# Designing a Minibinder Against a Coriobacteriales Thioesterase

The target was a thioesterase from Coriobacteriales, an enzyme of the class that hydrolyzes thioester bonds. The sequence used may represent a single domain of the protein.

Target sequence: MIEAGTKGHIEAIVTSEMTARAIGSGELEVLATPKLAALIEEAAWRSVSGALDEGQTTVGTKLELSHLAPTPTGMQLSCDTTLASVDGKRLTFSFEAHDGEGRVAEGTHERFIVDSDRFFAKASERAKG

Starting minibinder, 63 residues: QWQYLFVAQLYGVESEEEARALGRQIALSWAERNGEEPDEDKIRMEVTREGDTYKVSVWYLVQ

Folding the sequences together gives this model.
């Protein structure tokens, strides 16, 4: 059963492949904001995946991220999510991220519980125009 | 009822051995923070290679 208060946790040692320069989101060799967003989403979806019914998954629908400080390669980053509310199929998370120098990000994230096969079939129909 | 709860994941570790050691530490630290008796037999980890580094995913068996 999915319960509010559920926590997720992801850590990363920032590699050269995770930087803004490497993925094209900026010029500097610091953790890319879109990569940070991906880590946050992973912390969230993994934190609830074991509580879903067979054939279900979640999909992200909203992400509000403040990226407050840069983290260079070699530093360790942590992302922590908390499931703040459950409203039917809608899951709302709060999150923070920290590195060794302090808080580097915060925000909220929404995901919806969906049937995996049905959702993917609907996505595939969009490709047909 | 017993089930594995997702605890954490760590990216960017330089070796498989280090990834397993860090994953173990994460799981035991999580158990203490969450009122569980630390028990290595309740840890499940998965280590995979991603490019030149390793990722470890960690679960803990809870009731």

The site on the target comprised strand residues G8 to I13 and Q76, the loop residue T15, and the helical residues M18, K35, L39, E42, A43, R46 and S47. All structures here were predicted, and every verdict on binding came from scoring those modelled interfaces rather than from experiment.

A script chose the substitutions, which were all in the binder. Each variant was built on, and compared with, the best design up to that point, called the parent sequence. The starting design served as the initial parent, and the prediction could not place it reliably on the target.

## 1. V7A/L10F/Y11W

This variant shortened one side chain and enlarged two others in the binder's first strand, where no contacts could yet be assigned. It scored below the parent sequence and was set aside. Its placement remained uncertain, so the structure offered no explanation.

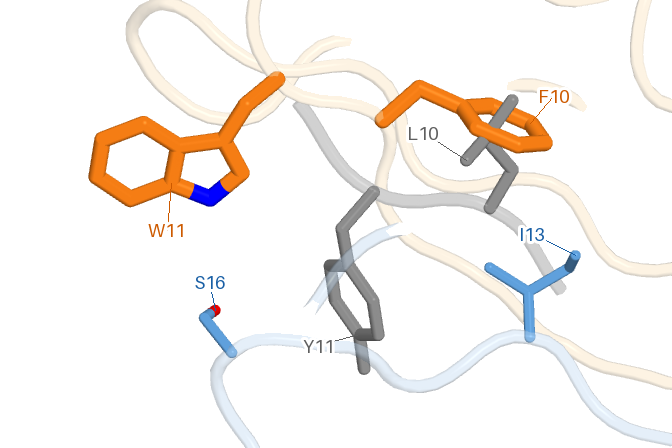
Y11W and L10F with target I13 and S16; close-ups show old side chains in gray, new ones in orange and target residues in blue. In every panel, a dashed line is a polar contact in that particular model; the discussion ignores those that don't recur across predictions.

## 2. L10I

Binder L10, which had no established partner, was replaced by its isomer isoleucine. The calculation rated the two sequences about equally, and the parent was kept. Isoleucine generally suits β-strands, but this exchange alone did not produce a dependable complex.

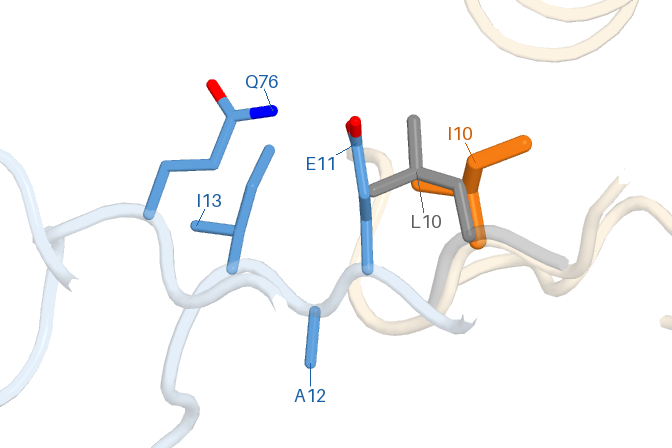
L10I with target E11, A12, I13 and Q76.

## 3. F6Y

F6Y added a hydroxyl to a first-strand ring whose contacts were likewise unknown. The variant scored level with the parent sequence and was not adopted. With neither design docked convincingly, little could be learned about the hydroxyl.

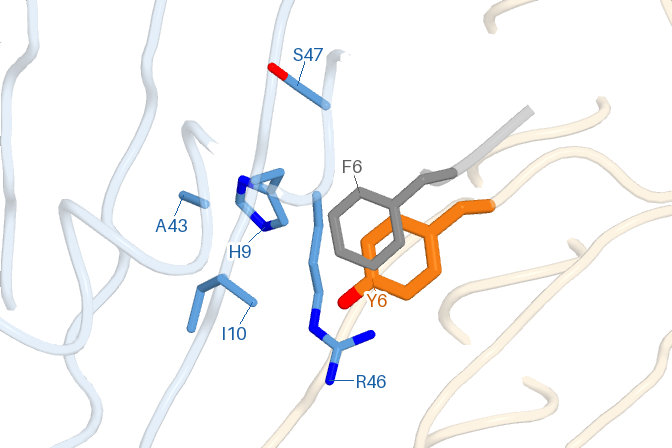
F6Y with target H9, I10, A43, R46 and S47.

## 4. G12D/I26V

An acidic side chain was introduced at G12 in the first strand, and I26 in the first helix lost a methylene group. Neither original residue had a known contact. The pair underperformed in silico and was dropped. The binder still lacked a settled position, leaving the cause unresolved.

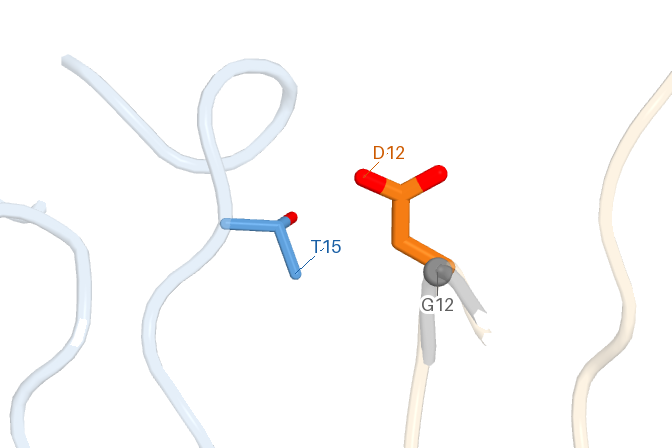
G12D with target T15.

## 5. F6R/L10I/Y11N

Two aromatic residues of the undocked parent became polar, and L10 again became isoleucine. The calculation disfavored this combination, so the parent sequence stood. No trustworthy interface emerged from which to apportion the loss.

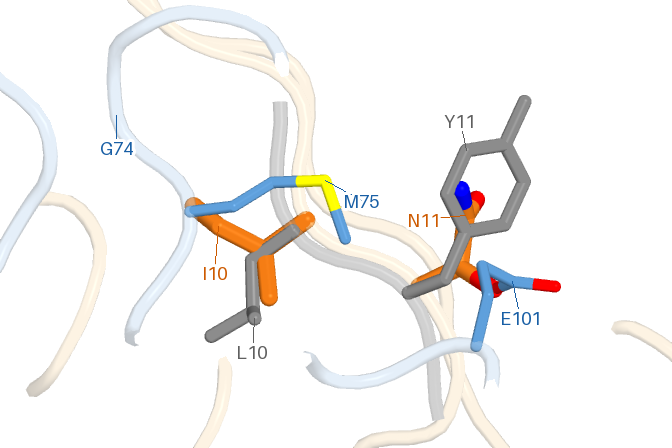
Y11N and L10I with target G74, M75 and E101.

## 6. F6K/L10E/Y11F

The same three positions, still without assigned contacts, received a lysine, a glutamate and a phenylalanine. This variant was expected to be a weaker binder and was discarded. Once more, the predicted complex was too uncertain to interpret.

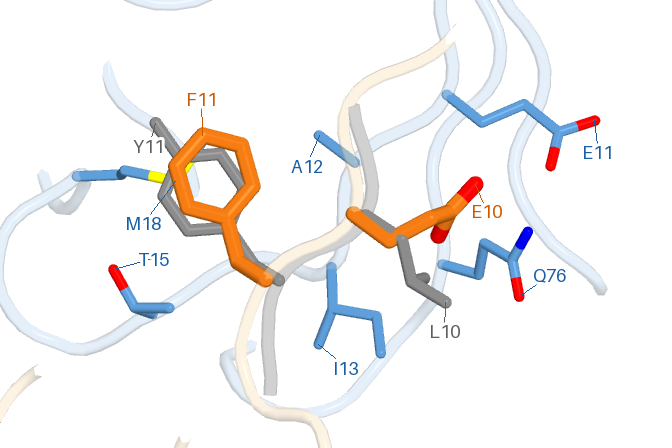
Y11F and L10E with target E11, A12, I13, T15, M18 and Q76.

## 7. Q9A/Y11E

Q9 was trimmed to alanine and Y11 was exchanged for glutamate. Neither had an identifiable partner on the target. The variant scored far above the parent sequence and replaced it.

A defined interface now appeared. Binder A9 formed a backbone hydrogen bond with target E11, while the backbone of binder E11 bonded to target E11 and I13. This pattern suggested that the binder's first strand had paired with the target's strand, as neighbors do in a β-sheet. The new glutamate also packed against target A12 and L39 and formed a salt bridge with K35, although it lay close to the like-charged E42. A small residue at position 9 may have let the backbones approach while the salt bridge fixed their alignment, but the two contributions could not be separated.

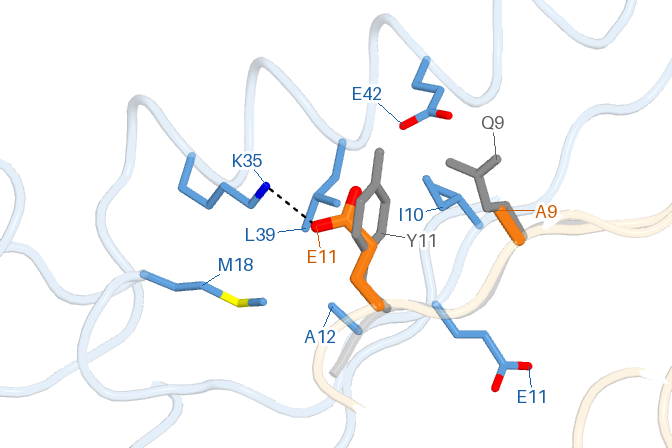
Y11E and Q9A with target I10, E11, A12, M18, K35, L39 and E42.

## 8. S57I

S57, in the binder's third strand, only grazed target R46. With isoleucine in its place, the design outperformed the parent sequence in silico and was carried forward.

I57 packed against R46, while binder L10 lost its contact with target A12. Arginine carries a stretch of methylene groups beneath its charged tip, and isoleucine probably covered this surface better than the short, polar serine could.

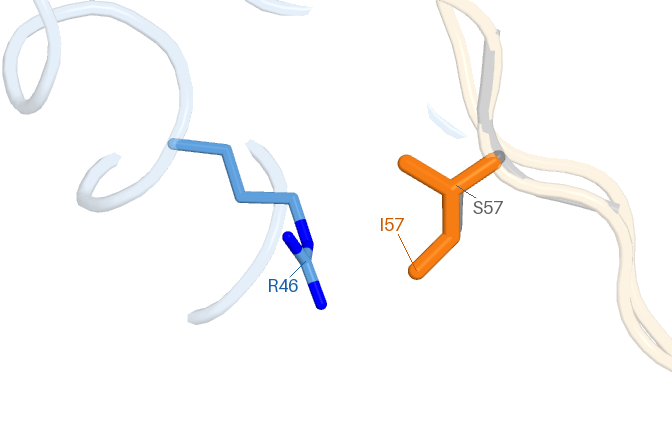
S57I with target R46.

## 9. V7G

Binder V7 made only glancing contact with target H9, and V7G removed its side chain entirely. The calculation strongly disfavored the change, which was rejected.

The binder no longer docked reliably. So slight a contact could hardly account for this. Valine favors extended backbone conformations, and it may have been supporting the strand or the binder's own fold.

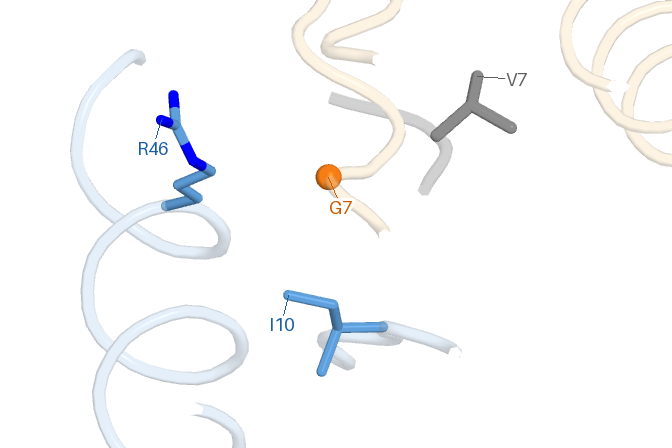
V7G with target I10 and R46.

## 10. A9Y

In the parent sequence, binder A9 made backbone hydrogen bonds with target H9 and E11 and rested against target I10. Replacing it with tyrosine gave a variant expected to be a much weaker binder, and alanine was retained.

The defined binding mode disappeared. A bulky ring probably could not fit where the two backbones met, consistent with the failure to dock when glutamine occupied this position.

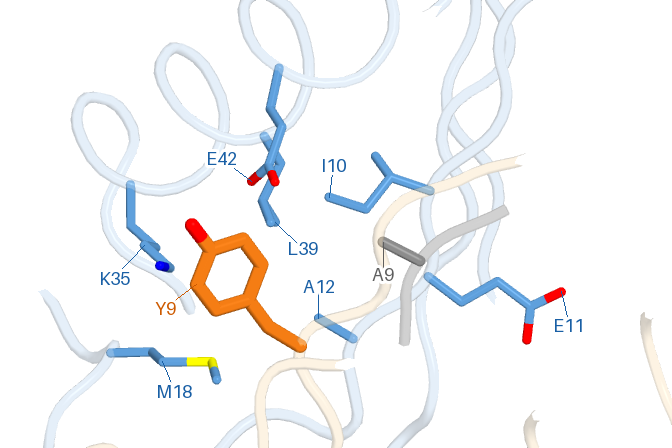
A9Y with target I10, E11, A12, M18, K35, L39 and E42.

## 11. E11R

This substitution reversed the charge of binder E11, which bonded to the target's backbone, packed on A12 and paired with K35 while lying near E42. The variant scored below the parent sequence and was not kept.

R11 preserved the backbone bonds and the A12 contact, and it formed a salt bridge with target E42 in place of the one with K35. Although this relieved an apparent repulsion, the pairing with K35 was seemingly worth more, or the longer arginine fitted less well.

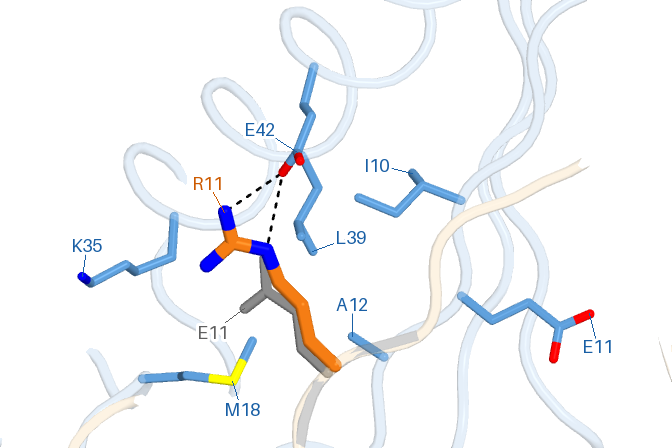
E11R with target I10, E11, A12, M18, K35, L39 and E42.

## 12. L10I

Binder L10 now lay against target E11, and isoleucine was tried there in this new setting. The calculation favored the variant, which became the parent sequence.

I10 touched the same target residue, so the contacts did not explain the gain. Its β-branched side chain may have steadied the paired strand. The same substitution had made no difference in variant 2, suggesting that it helped only once an interface existed.

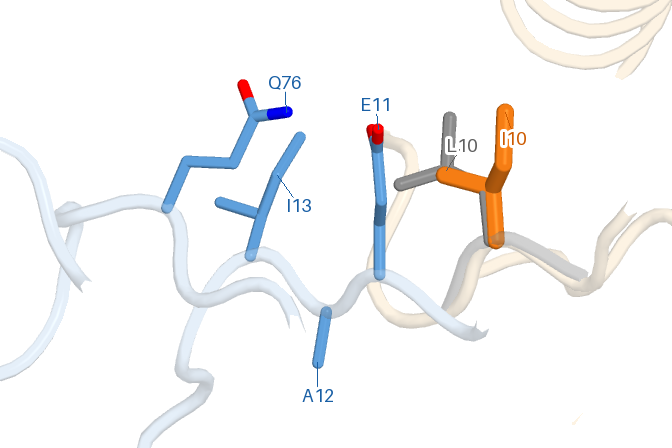
L10I with target E11, A12, I13 and Q76.

## 13. A8N/E11R/T53Y

Three interface residues changed together. Binder A8 had packed on target H9, binder E11 had provided backbone bonds and the K35 salt bridge, and T53 in the third strand had touched target T15. The variant underperformed by a wide margin in silico and was abandoned.

No credible docking remained. E11R alone had been harmful but had preserved the complex, so the larger residues at positions 8 and 53, singly or together, probably added to the damage.

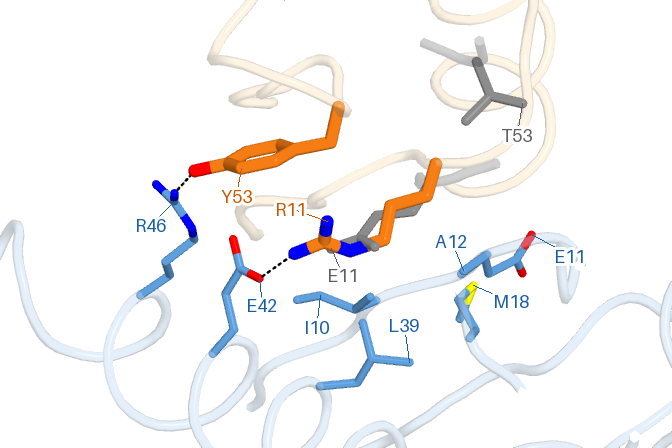
E11R and T53Y with target I10, E11, A12, M18, L39, E42 and R46.

## 14. F6M/V7P

Binder F6, which lay against target R46, became methionine, and V7, at the fringe of target H9, became proline. The result scored far below the parent sequence, which was retained.

M6 merely brushed H9, P7 took over the contact with R46, and binder I26 came to rest on target E11. These changes suggested that the strand had shifted. Proline lacks a backbone amide hydrogen and tends to disrupt sheets, but losing the aromatic ring could also have contributed.

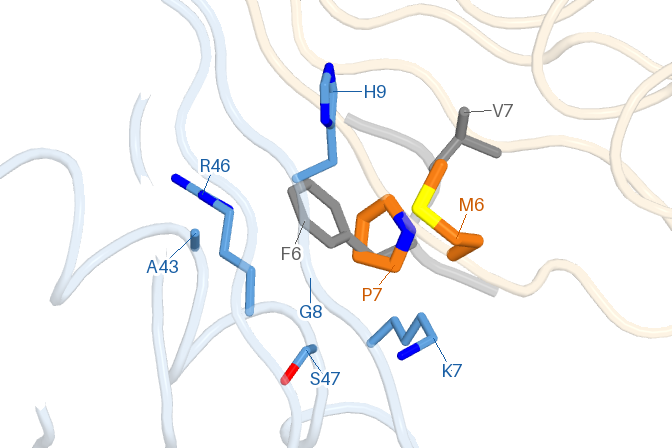
F6M and V7P with target K7, G8, H9, A43, R46 and S47.

## 15. A9G/Q25K/K42R

A9G removed the methyl group from a residue that packed on target I10 and bonded to the backbone of target H9 and E11. Binder Q25, in the first helix, and K42, in a loop, had no persistent target contacts. The triple variant was expected to be a stronger binder, and all three substitutions were kept.

G9 maintained the backbone bonds without the I10 contact, and binder E11 gained packing against target L39. K25 and R42 stayed clear of the target. Glycine may have allowed the strand to settle more closely, although an indirect effect of the other two substitutions could not be excluded.

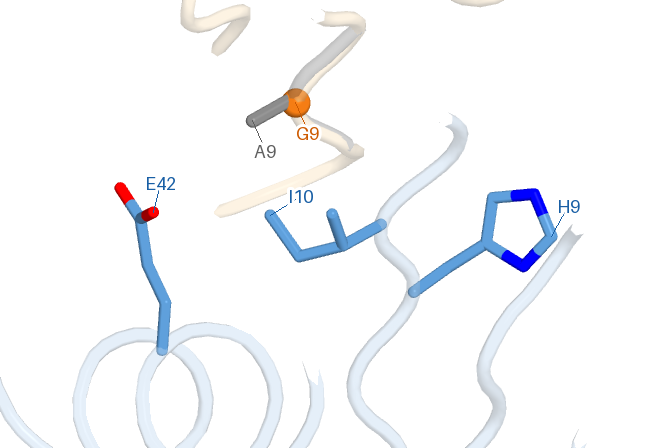
A9G with target H9, I10 and E42.

## 16. I10R/I57H

Both isoleucines were exchanged for polar residues. Binder I10 had packed on target E11, and I57 on target R46. The variant was heavily disfavored by the calculation and went no further.

Its position on the target became uncertain. Arginine might have been expected to complement target E11, but any such attraction evidently failed to offset the loss of two branched, nonpolar side chains. Which loss mattered more was unclear.

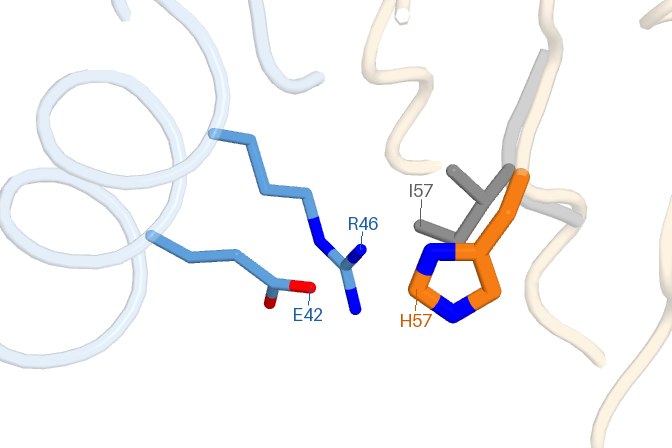
I57H with target E42 and R46.

## 17. V7T/K55Y

V7, lightly touching target H9, was replaced by the similarly shaped but polar threonine. K55 in the third strand, which formed a salt bridge with target E42 and lay near the like-charged R46, became tyrosine. Predicted binding was much weaker, and the parent sequence stayed in place.

The model no longer found a convincing complex. Removing the partner of E42 was a plausible cause, particularly with binder E11 close to that same acid. However, position 7 had already proved sensitive, and threonine may have shared the responsibility.

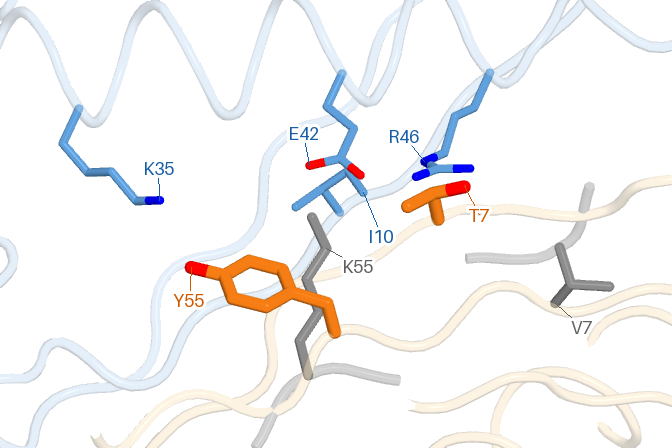
K55Y and V7T with target I10, K35, E42 and R46.

## 18. A8G

Binder A8, packed against target H9, was reduced to glycine. This variant outperformed the parent sequence in silico and succeeded it.

G8 kept only a marginal contact with H9, and binder T53 left target T15. Elsewhere the packing grew: binder F6 reached target I10, binder I10 reached target I13, and binder E11 reached target M18. Removing the methyl group probably let the strand seat itself better along its length.

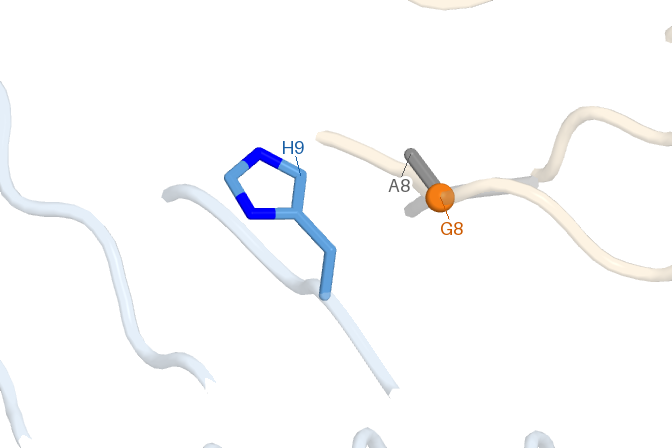
A8G with target H9.

## 19. E11K/V56A/I57A

Binder E11, now packed on target A12, M18 and L39 and paired with K35, became lysine. V56, which had no lasting target contact, and I57, which covered target R46, both became alanine. The variant scored below the parent sequence and was rejected.

K11 kept the backbone bonds and the L39 contact but lost A12 and M18, and it paired with target E42 instead of K35. A57 scarcely reached R46. Binder F6 lost target I10 and S47, binder I10 lost target I13, and binder D52 approached the like-charged target E17. These changes agreed with the earlier single substitutions at positions 11 and 57, although no one substitution could be assigned the loss.

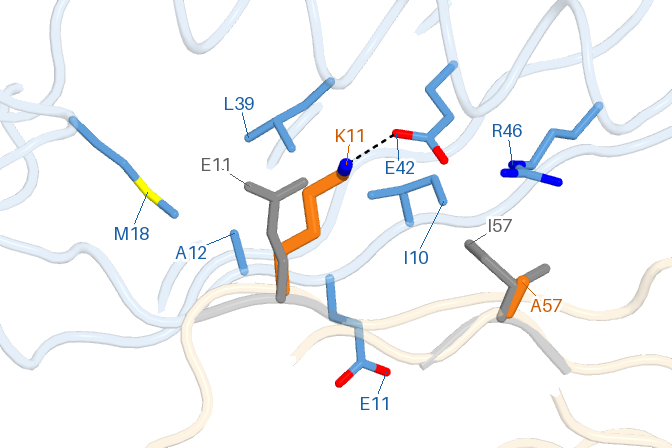
E11K and I57A with target I10, E11, A12, M18, L39, E42 and R46.

## The best design and what the target favors

Variant 18 was the best overall, carrying A8G/Q9G/L10I/Y11E/Q25K/K42R/S57I relative to the start. It scored far above the starting design, and its interface was predicted with confidence.

Final sequence: QWQYLFVGGIEGVESEEEARALGRKIALSWAERNGEEPDEDRIRMEVTREGDTYKVIVWYLVQ

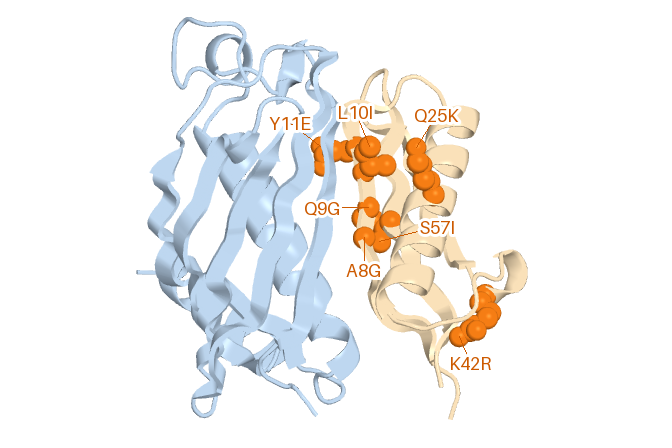
The whole final complex, with the target in pale blue, the binder in pale orange and side chains that differ from the start as orange spheres.

The predictions favored a binder strand paired with the target's strand, with binder position 9 bonded to the backbone of target H9 and E11, and position 11 to that of target E11 and I13. Very small residues suited positions 8 and 9, with glycine at both in the best design. Glutamate was preferred at position 11, where it paired with target K35 and packed on A12, M18 and L39.

Nonpolar side chains flanked this pairing. Isoleucine was favored at position 10, against target E11 and I13, and at position 57, against target R46. Binder F6 covered target I10, R46 and S47, binder I26 touched target E11, and binder K55 paired with target E42, though the need for these three was less directly tested.

The calculations argued against bulk at position 9, a positive charge at position 11, and replacing the valine at position 7, which appeared important despite its minimal contact. More tentatively, they discouraged polar residues at positions 10 and 57 and the removal of K55.